# Fitting a Minibinder to Enolase

How do you cover a greasy patch of protein when polar and charged groups lie right beside it? That is the problem at this site on our target, the eukaryotic glycolytic enzyme enolase. Leucine, isoleucine and methionine offer surface to hide from water, but nearby serines, an aspartate and lysines give up their water only at a cost.

Here is the target: MTIQKVHAREIVDSRGNPTVEVEITTDKGMFRSAVPSGASTGAHEACELRDDDKSRYCGKGCLQAVKNVNTIIAPGLIGKDELKQAELDKMMCDLDGTKNKSKLGANAILGCSMAISKAAAARRGIPLYKYIA

And here is our starting binder, 66 residues long: SEDEYLLYLIFAVRFFIDEKDDERAEKILAYFERVEKSGGVTDPDLKEAFEAAKKRLEDYLEERRQ

Folding the sequences together gives this model.
């Protein structure tokens, strides 16, 4: 009962903004979390690592965060127990090592964290909102 | 959808409190206060989670000011 695979990709949301989608595979299936684009709220944007490459998506691309999931975070998650949310969140924050999550990206870390929670909620047989309450 | 975004922010409350990220915690609380002023959360299951998360934020930020 462990995480078998972790994969991230850049996707385009309904407003045309790129964001990170993280997919985690366990024996219960595949669980995807997309970090929503929240330009109108402000709080969401503070969580995100953006490429700042103005030739792509006006600097809003997130390929660096995707790469950070696939090459740095994912190897640390494989074989781990998705029920140990606090332990895995701490491991991801330690891999980043910064106060504001600027090295790996808060969007990368939160995307993984929420996908882990979705997988754990499925293992417990309850909706996500109950699991995180 | 707006419910999915709200659920994401409810989830993020725990993360930012655990990491002591006061700036992001304050931004989420401001958003939750706007949700309440706009008529609040109508889904009873989401409403329970929303109210619990908002209370966690309020308690956390109150302690940080001391």
């Amino acid at each position: 009962m462990t995480i078998q695979k972790v994969h991230a990709r850049e996707i385009v949301d309904s407003r045309g903004n790129p964001t990170v989608e993280v997919e985690i595979t366990t024996d219960k299936g595949m669980f995807r979390s997309a970090v929503p684009s929240g330009a109108s709220t402000g709080a969401h944007e503070a969580c995100e690592l953006r490429d700042d490459d103005k030739s792509r998506y006006c600097g809003k691309g997130c390929l660096q965060a995707v790469k950070n999931v696939n090459t740095i975070i994912a190897p640390g998650l494989i074989g781990k127990d998705e029920l140990k949310q606090a332990e895995l969140d701490k491991m991801m924050c330690d891999l980043d090592g910064t106060k504001n999550k600027s090295k790996l990206g808060a969007n990368a870390i939160l995307g993984c964290s929420m996908a882990i929670s979705k997988a754990a909620a499925a293992r417990r047989g309850i909706p996500l909102y109950k699991y995180i309450a | 959808s707006e419910d999915e975004y709200l659920l994401y922010l409810i989830f993020a409350v725990r993360f930012f409190i655990d990491e002591k990220d006061d700036e992001r915690a304050e931004k989420i609380l401001a958003y939750f206060e706007r949700v309440e002023k706009s008529g609040g959360v109508t889904d009873p299951d989401l409403k329970e989670a929303f109210e619990a998360a908002k209370k966690r934020l309020e308690d956390y930020l109150e302690e940080r000011r001391q």

The binder's first helix makes most of the contact, laying aromatic rings around target Leu110 and Met114. Every structure and binding effect here is inferred by computation, and none is observed in an experiment. Each step mutates the current lead, our best binder so far, which is replaced only when a variant is predicted to improve on it.

## Step 1: Phe11→Gln

We begin with Phe11 in the binder's first helix, lying against target Ser113, Met114, Ser117 and Ile132. Glutamine is predicted to be harmless, and we keep the starting design. The amide hydrogen-bonds to both serines while the side chain still meets Met114, so polar contacts may compensate for the lost ring.

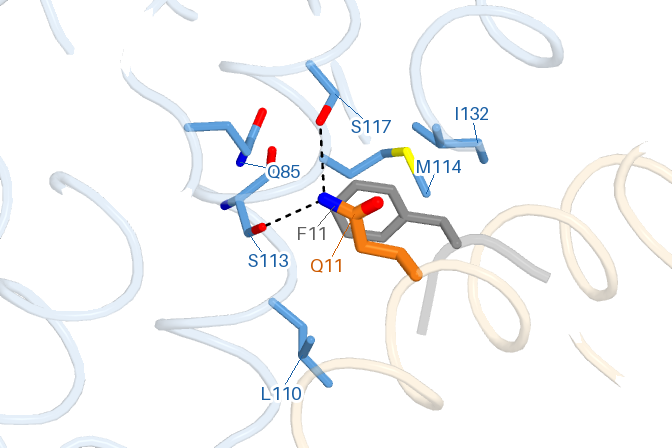
Phe11→Gln, with the old side chain gray, the new one orange, and target residues including Ser113, Met114 and Ser117 blue. In every panel, a dashed line is a polar contact in that particular model; the discussion ignores those that don't recur across predictions.

## Step 2: Phe11→Val/Ala12→Tyr/Phe15→Trp

Now Phe11 changes along with Ala12, which touches target Leu110, and Phe15, which contacts target Asp89, Cys93, Lys101, Ile109 and Leu110. The trio is predicted to destabilize the complex. No reliable binding arrangement emerges. Shrinking one side chain while enlarging two may spoil the fit, but we cannot single one out.

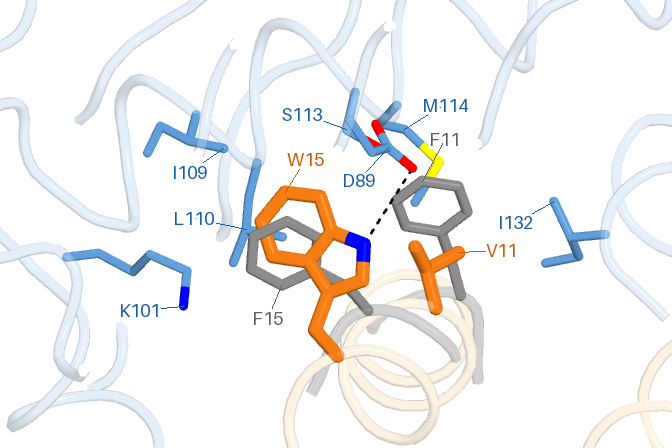
Phe11→Val/Phe15→Trp, shown with target Asp89, Lys101, Leu110 and Met114.

## Step 3: Arg24→Ile

On the binder's second helix, Arg24 rests against target Ala46 and hydrogen-bonds to its backbone. Isoleucine is predicted to be neutral, so arginine stays. The new side chain meets target Ala43, His44 and Cys47, while binder Phe16 loses Cys47. This looks like an even trade.

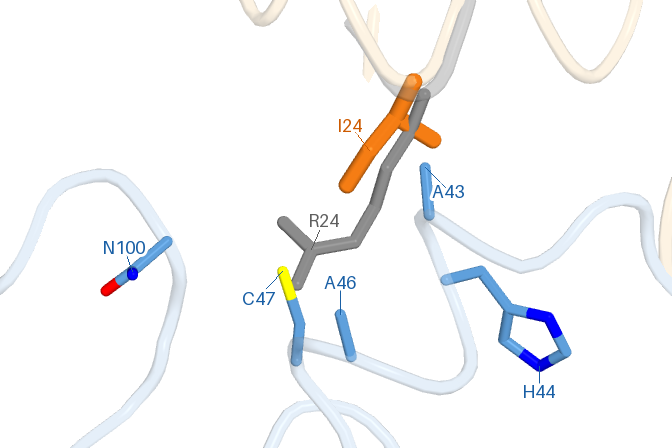
Arg24→Ile beside target Ala43, His44, Ala46 and Cys47.

## Step 4: Tyr8→Phe

Back on the first helix, Tyr8 sits among target Val35, Pro36, Leu110 and Met114. Removing its hydroxyl is predicted to stabilize the complex, and Phe8 enters the current lead. The ring keeps the same nonpolar neighbors, which probably suit it better without a polar tip. Elsewhere, binder Leu7 gains target Leu128, while the losses include binder Arg14's salt bridge to target Asp89.

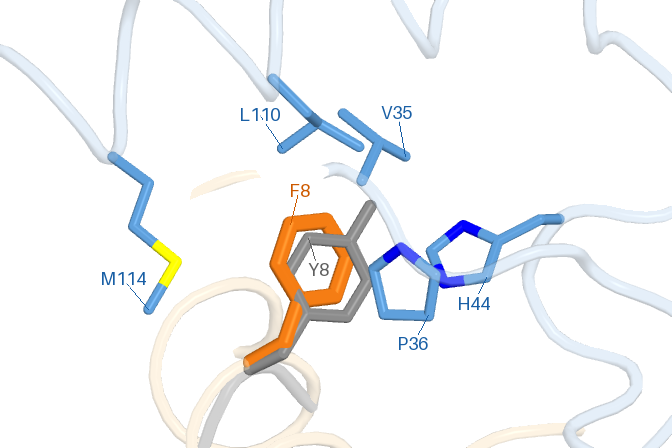
Tyr8→Phe among target Val35, Pro36, Leu110 and Met114.

## Step 5: Arg34→His

Arg34, on the binder's second helix, has no lasting contact with enolase. The prediction is that histidine is harmless, and the current lead stands. Histidine finds no steady partner either, which probably explains the indifference.

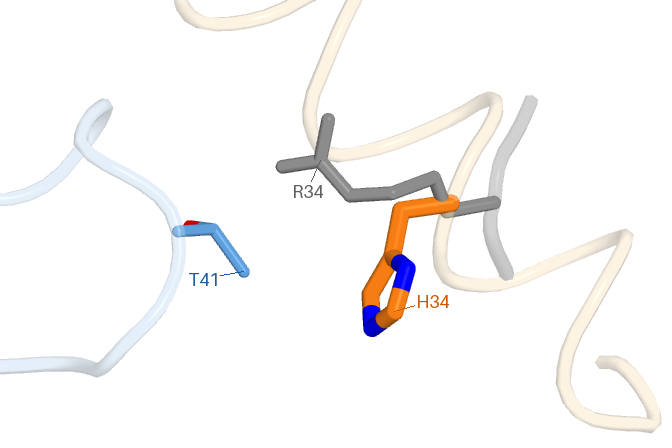
Arg34→His, shown with target Thr41.

## Step 6: Tyr5→Phe

In the current lead, Tyr5 on the first helix leans on target Pro36. Losing this hydroxyl is predicted to leave stability about the same, so we keep tyrosine. Phenylalanine retains Pro36 and adds target Cys47, suggesting that either ring serves here.

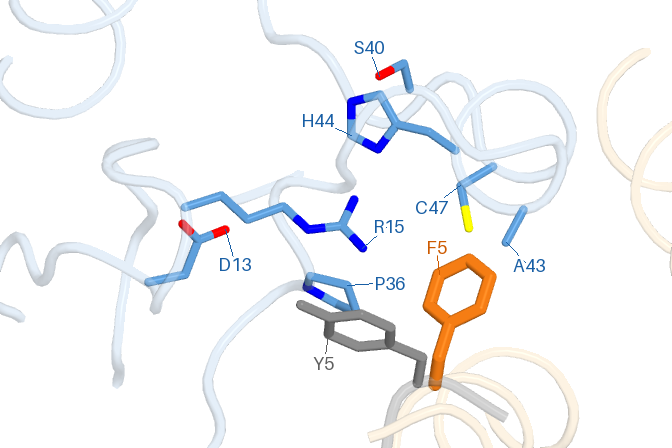
Tyr5→Phe near target Pro36, His44 and Cys47.

## Step 7: Asp45→His

From a binder loop, Asp45 touches and hydrogen-bonds to target Tyr129. Histidine is predicted to be helpful, and we carry it forward. Both interactions persist, while binder Leu9 and Arg24 gain target Ala43 and Ala46, respectively. Perhaps a mostly neutral partner is cheaper to place against tyrosine than a well-hydrated carboxylate.

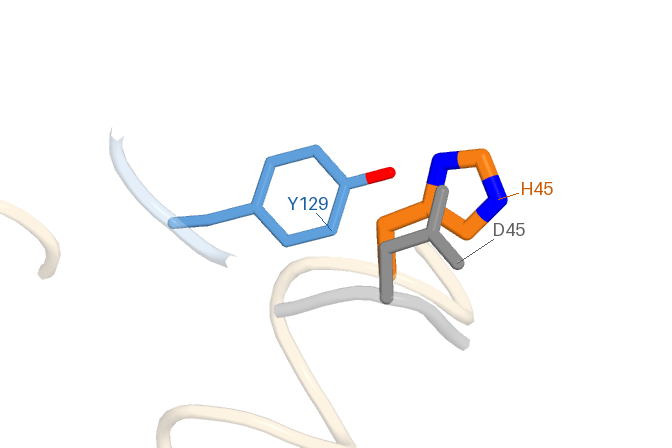
Asp45→His beside target Tyr129.

## Step 8: Phe8→Glu/Leu9→Glu/Phe16→Tyr

All three positions are on the binder's first helix. Phe8 contacts target Val35, Pro36, His44, Leu110 and Met114; Leu9 touches target Ala43; and Phe16 meets target Cys47 and Leu110. The combination is predicted to be severely harmful, and the binder cannot be placed with confidence. Putting a charge into Phe8's greasy surroundings is a plausible cause, though the mutations are not tested separately.

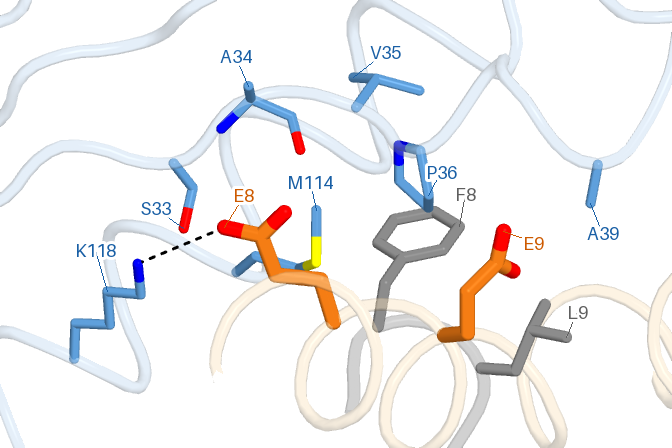
Phe8→Glu/Leu9→Glu, shown with target Val35, Pro36 and Met114.

## Step 9: Phe11→Asn

We return to the ring beside target Ser113, Met114, Ser117 and Ile132. Asparagine is predicted to destabilize the complex. The binder shifts, leaving Asn11 just grazing target His44 and Ala46. Recall that glutamine, one carbon longer, is tolerated: asparagine may simply lack the reach to engage the serines.

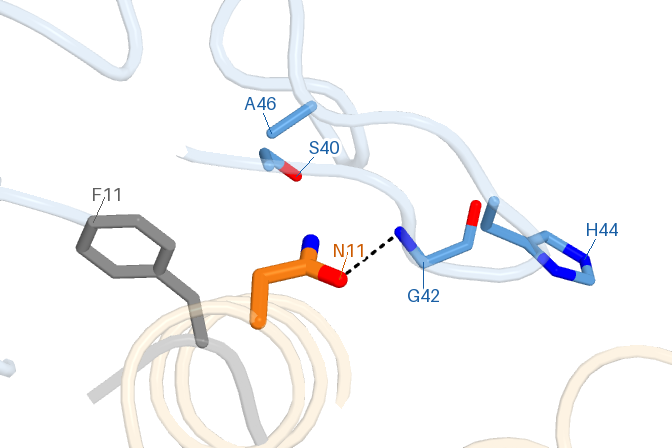
Phe11→Asn near target His44 and Ala46, with the old binder overlaid on the new pose.

## Step 10: Phe16→Trp

Next we enlarge binder Phe16, which lies against target Cys47 and Leu110. This is predicted to destabilize the complex strongly, so phenylalanine stays. The bigger ring may not fit this version of the binder, but we have no dependable structure to check.

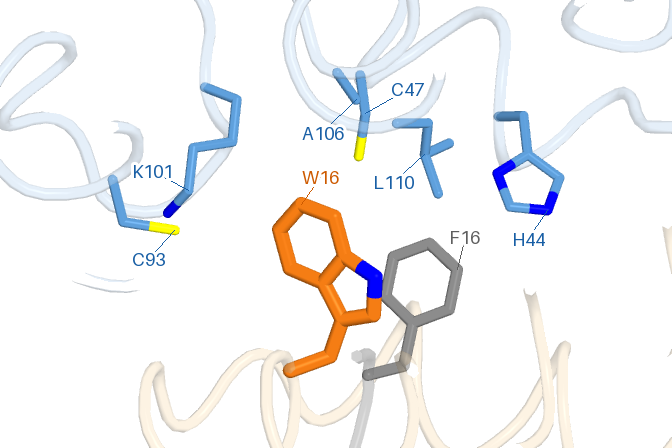
Phe16→Trp, shown with target Cys47, Lys101, Ala106 and Leu110.

## Step 11: Tyr5→Arg/Arg24→Val/His45→Asn

Binder Tyr5 now contacts target Pro36, Thr41 and His44, with a hydrogen bond to Thr41. Binder Arg24 touches target Ala46 and Cys47, and His45 holds target Tyr129. Together, the mutations are predicted to be helpful, and all three join the current lead.

Arg5 keeps Pro36 but approaches the like charge of target Arg15. Val24 only brushes target Ala43, and Asn45 preserves the contact and hydrogen bond with Tyr129. These contacts do not explain the gain, and no single mutation can claim it.

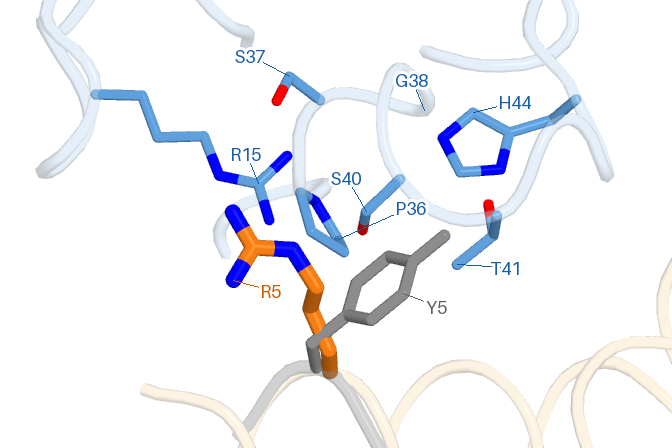
Tyr5→Arg near target Arg15, Pro36, Thr41 and His44.

## Step 12: Glu19→Asp

At the end of the binder's first helix, Glu19 lies against target Cys93 and Lys101 and forms a salt bridge with the lysine. Shortening it is predicted to be harmful. Aspartate keeps the bridge but loses the packing, and binder Phe15 slips off target Cys93 and Ile109. Charge alone seems insufficient.

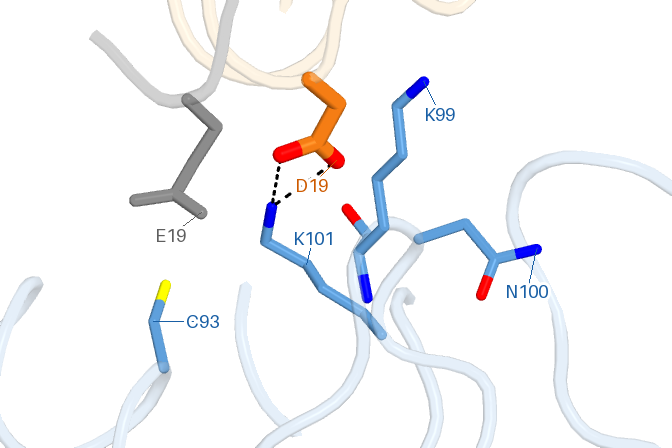
Glu19→Asp near target Cys93, Lys99 and Lys101.

## Step 13: Phe16→Trp

In the current lead, Phe16 rests only on target Leu110. Tryptophan is predicted to stabilize the complex, and we adopt it. Its broader ring spans target Lys101, Ala106 and Leu110, probably burying more surface.

Notice that this reverses step 10. Only the three mutations of step 11 separate the two backgrounds, so they presumably let the larger ring settle, although we cannot say which matters.

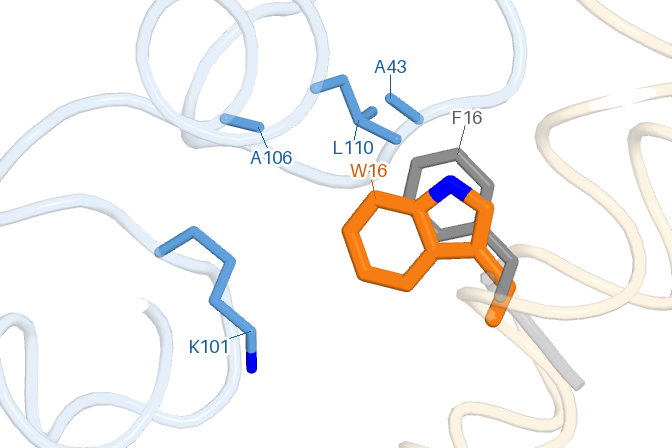
Phe16→Trp beside target Lys101, Ala106 and Leu110.

## Step 14: Lys20→Ile

Lys20, in the loop after the binder's first helix, makes only glancing contact with target Lys99. Isoleucine is predicted to be very harmful. It finds no steady partner, the binder moves, and its Phe15 leaves target Asp89, Cys93 and Ile109. A side chain branched near the backbone may distort this turn.

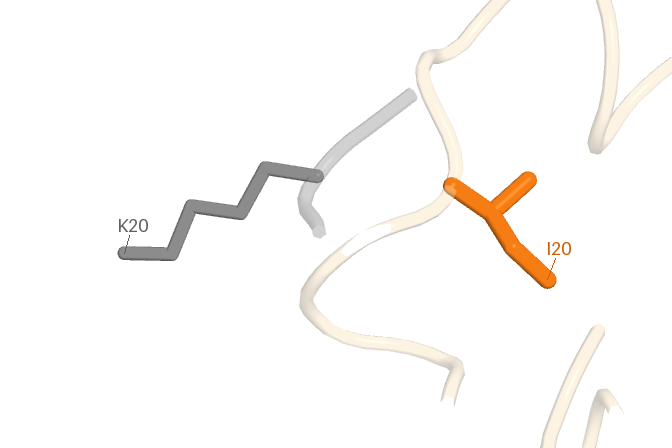
Lys20→Ile, with the old binder overlaid on the new pose and no target residue near enough to draw.

## Step 15: Glu19→Gly

Here we remove the side chain that touches target Cys93 and pairs with target Lys101. A large destabilization is predicted. Glycine merely skims target Lys99, and a new backbone hydrogen bond from binder Lys20 to that residue does not compensate. Losing both packing and salt bridge is the likely reason, and glycine may also loosen the helix.

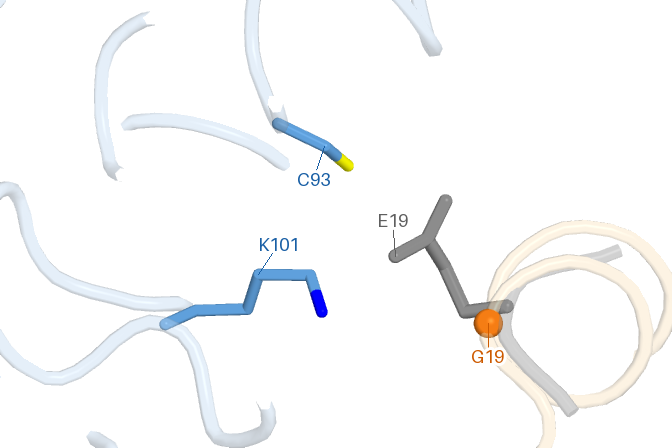
Glu19→Gly, shown with target Cys93 and Lys101.

## Step 16: Glu19→Asp

With Trp16 in place, binder Glu19 still engages target Cys93 and Lys101. Aspartate is predicted to be harmful here too, so glutamate remains. Again only the salt bridge survives, which suggests that glutamate's extra carbon supplies useful reach and packing.

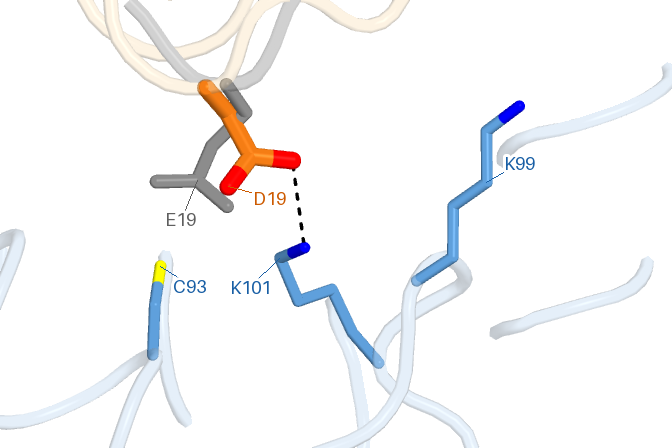
Glu19→Asp beside target Cys93, Lys99 and Lys101.

## Step 17: Glu23→Val

Glu23, on the binder's second helix, has no regular partner on enolase. Valine is predicted to be harmless, and the current lead is unchanged. Valine makes no lasting contact either, so this position probably contributes little to the interface.

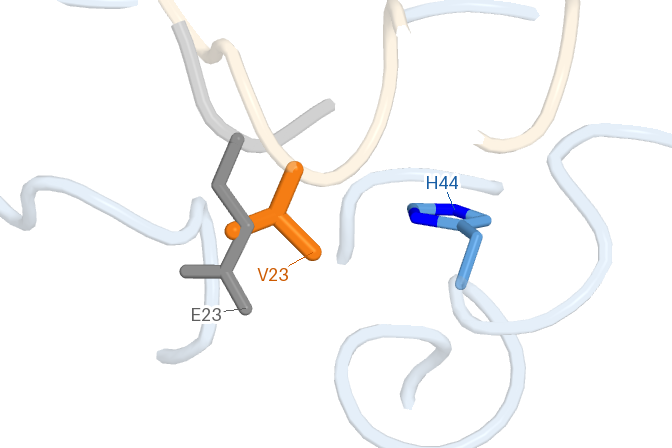
Glu23→Val, shown with target His44.

## Step 18: Glu23→Thr/Asn45→Val/Ala49→Trp

Now Glu23 changes alongside Asn45, the hydrogen-bond partner of target Tyr129, and Ala49, which grazes that tyrosine from the binder's third helix. The set is predicted to destabilize the complex greatly, leaving no trustworthy structure. Valine's side chain cannot hydrogen-bond, and tryptophan may crowd the tyrosine, but we cannot separate those possibilities.

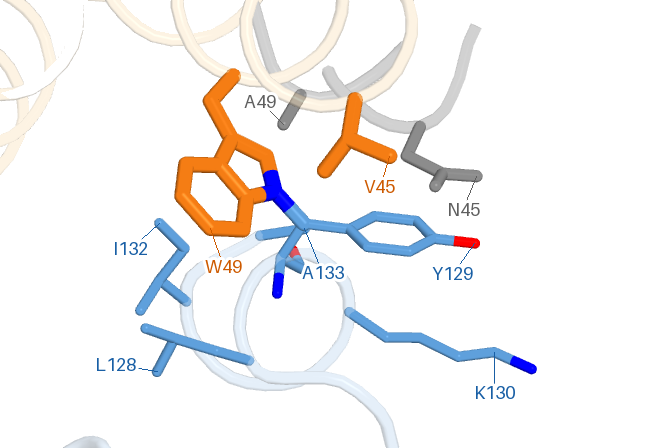
Asn45→Val/Ala49→Trp, shown with target Leu128, Tyr129 and Ile132.

## Step 19: Lys27→Ile

Lys27, on the binder's second helix, lightly touches target Gly42. Isoleucine is predicted to be very harmful, so lysine stays. Yet the new side chain sits against target Thr41 and Gly42, and these contacts leave the loss unexplained.

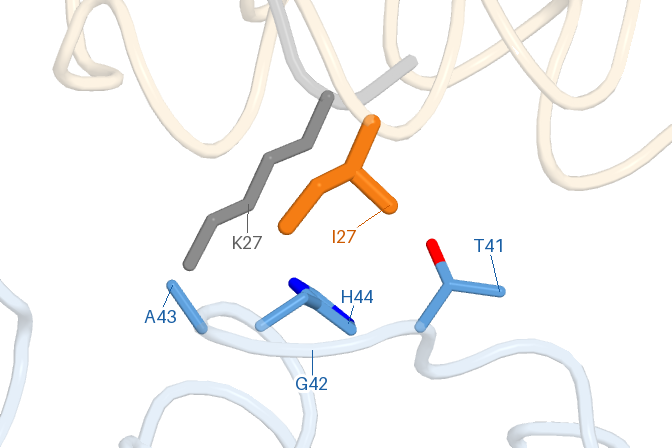
Lys27→Ile near target Thr41, Gly42, Ala43 and His44.

## The resulting binder

Our best design is the one from step 13: SEDERLLFLIFAVRFWIDEKDDEVAEKILAYFERVEKSGGVTDPNLKEAFEAAKKRLEDYLEERRQ

It carries Tyr5→Arg/Tyr8→Phe/Phe16→Trp/Arg24→Val/Asp45→Asn. Together these are predicted to stabilize the complex greatly relative to the start, and the interface is modelled with confidence.

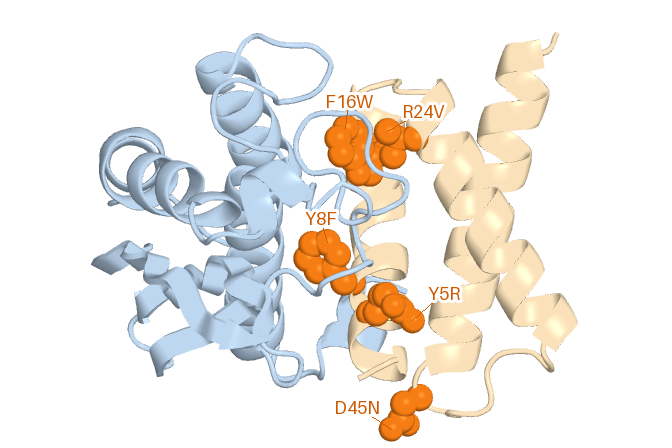
The final complex, with enolase pale blue, the binder pale orange, and side chains that differ from the start as orange spheres.

## What enolase wants from a binder

The predictions favor an aromatic face on the binder's first helix. Phe8, preferred over tyrosine, covers target Val35, Pro36, Leu110 and Met114, and Phe15 lies across target Cys93, Ile109 and Leu110. Position 11 seems to need reach toward target Ser113 and Ser117, which phenylalanine or glutamine supplies. Tryptophan at 16 extends the face to target Lys101 and Ala106, but is favored only after the changes at 5, 24 and 45.

Around that face, they favor glutamate at 19, for both packing and a salt bridge with target Lys101, and apparently a neutral hydrogen-bonding residue at 45 for target Tyr129. Binder positions 5, 23, 24 and 34 tolerate the single mutations tried.

They argue against asparagine at 11, shorter side chains at 19, and isoleucine in place of Lys20 or Lys27, however little those lysines touch enolase. Less certainly, because the evidence comes from combined mutations, they also disfavor acids at 8 and 9 and extra bulk at 12, 15 and 49.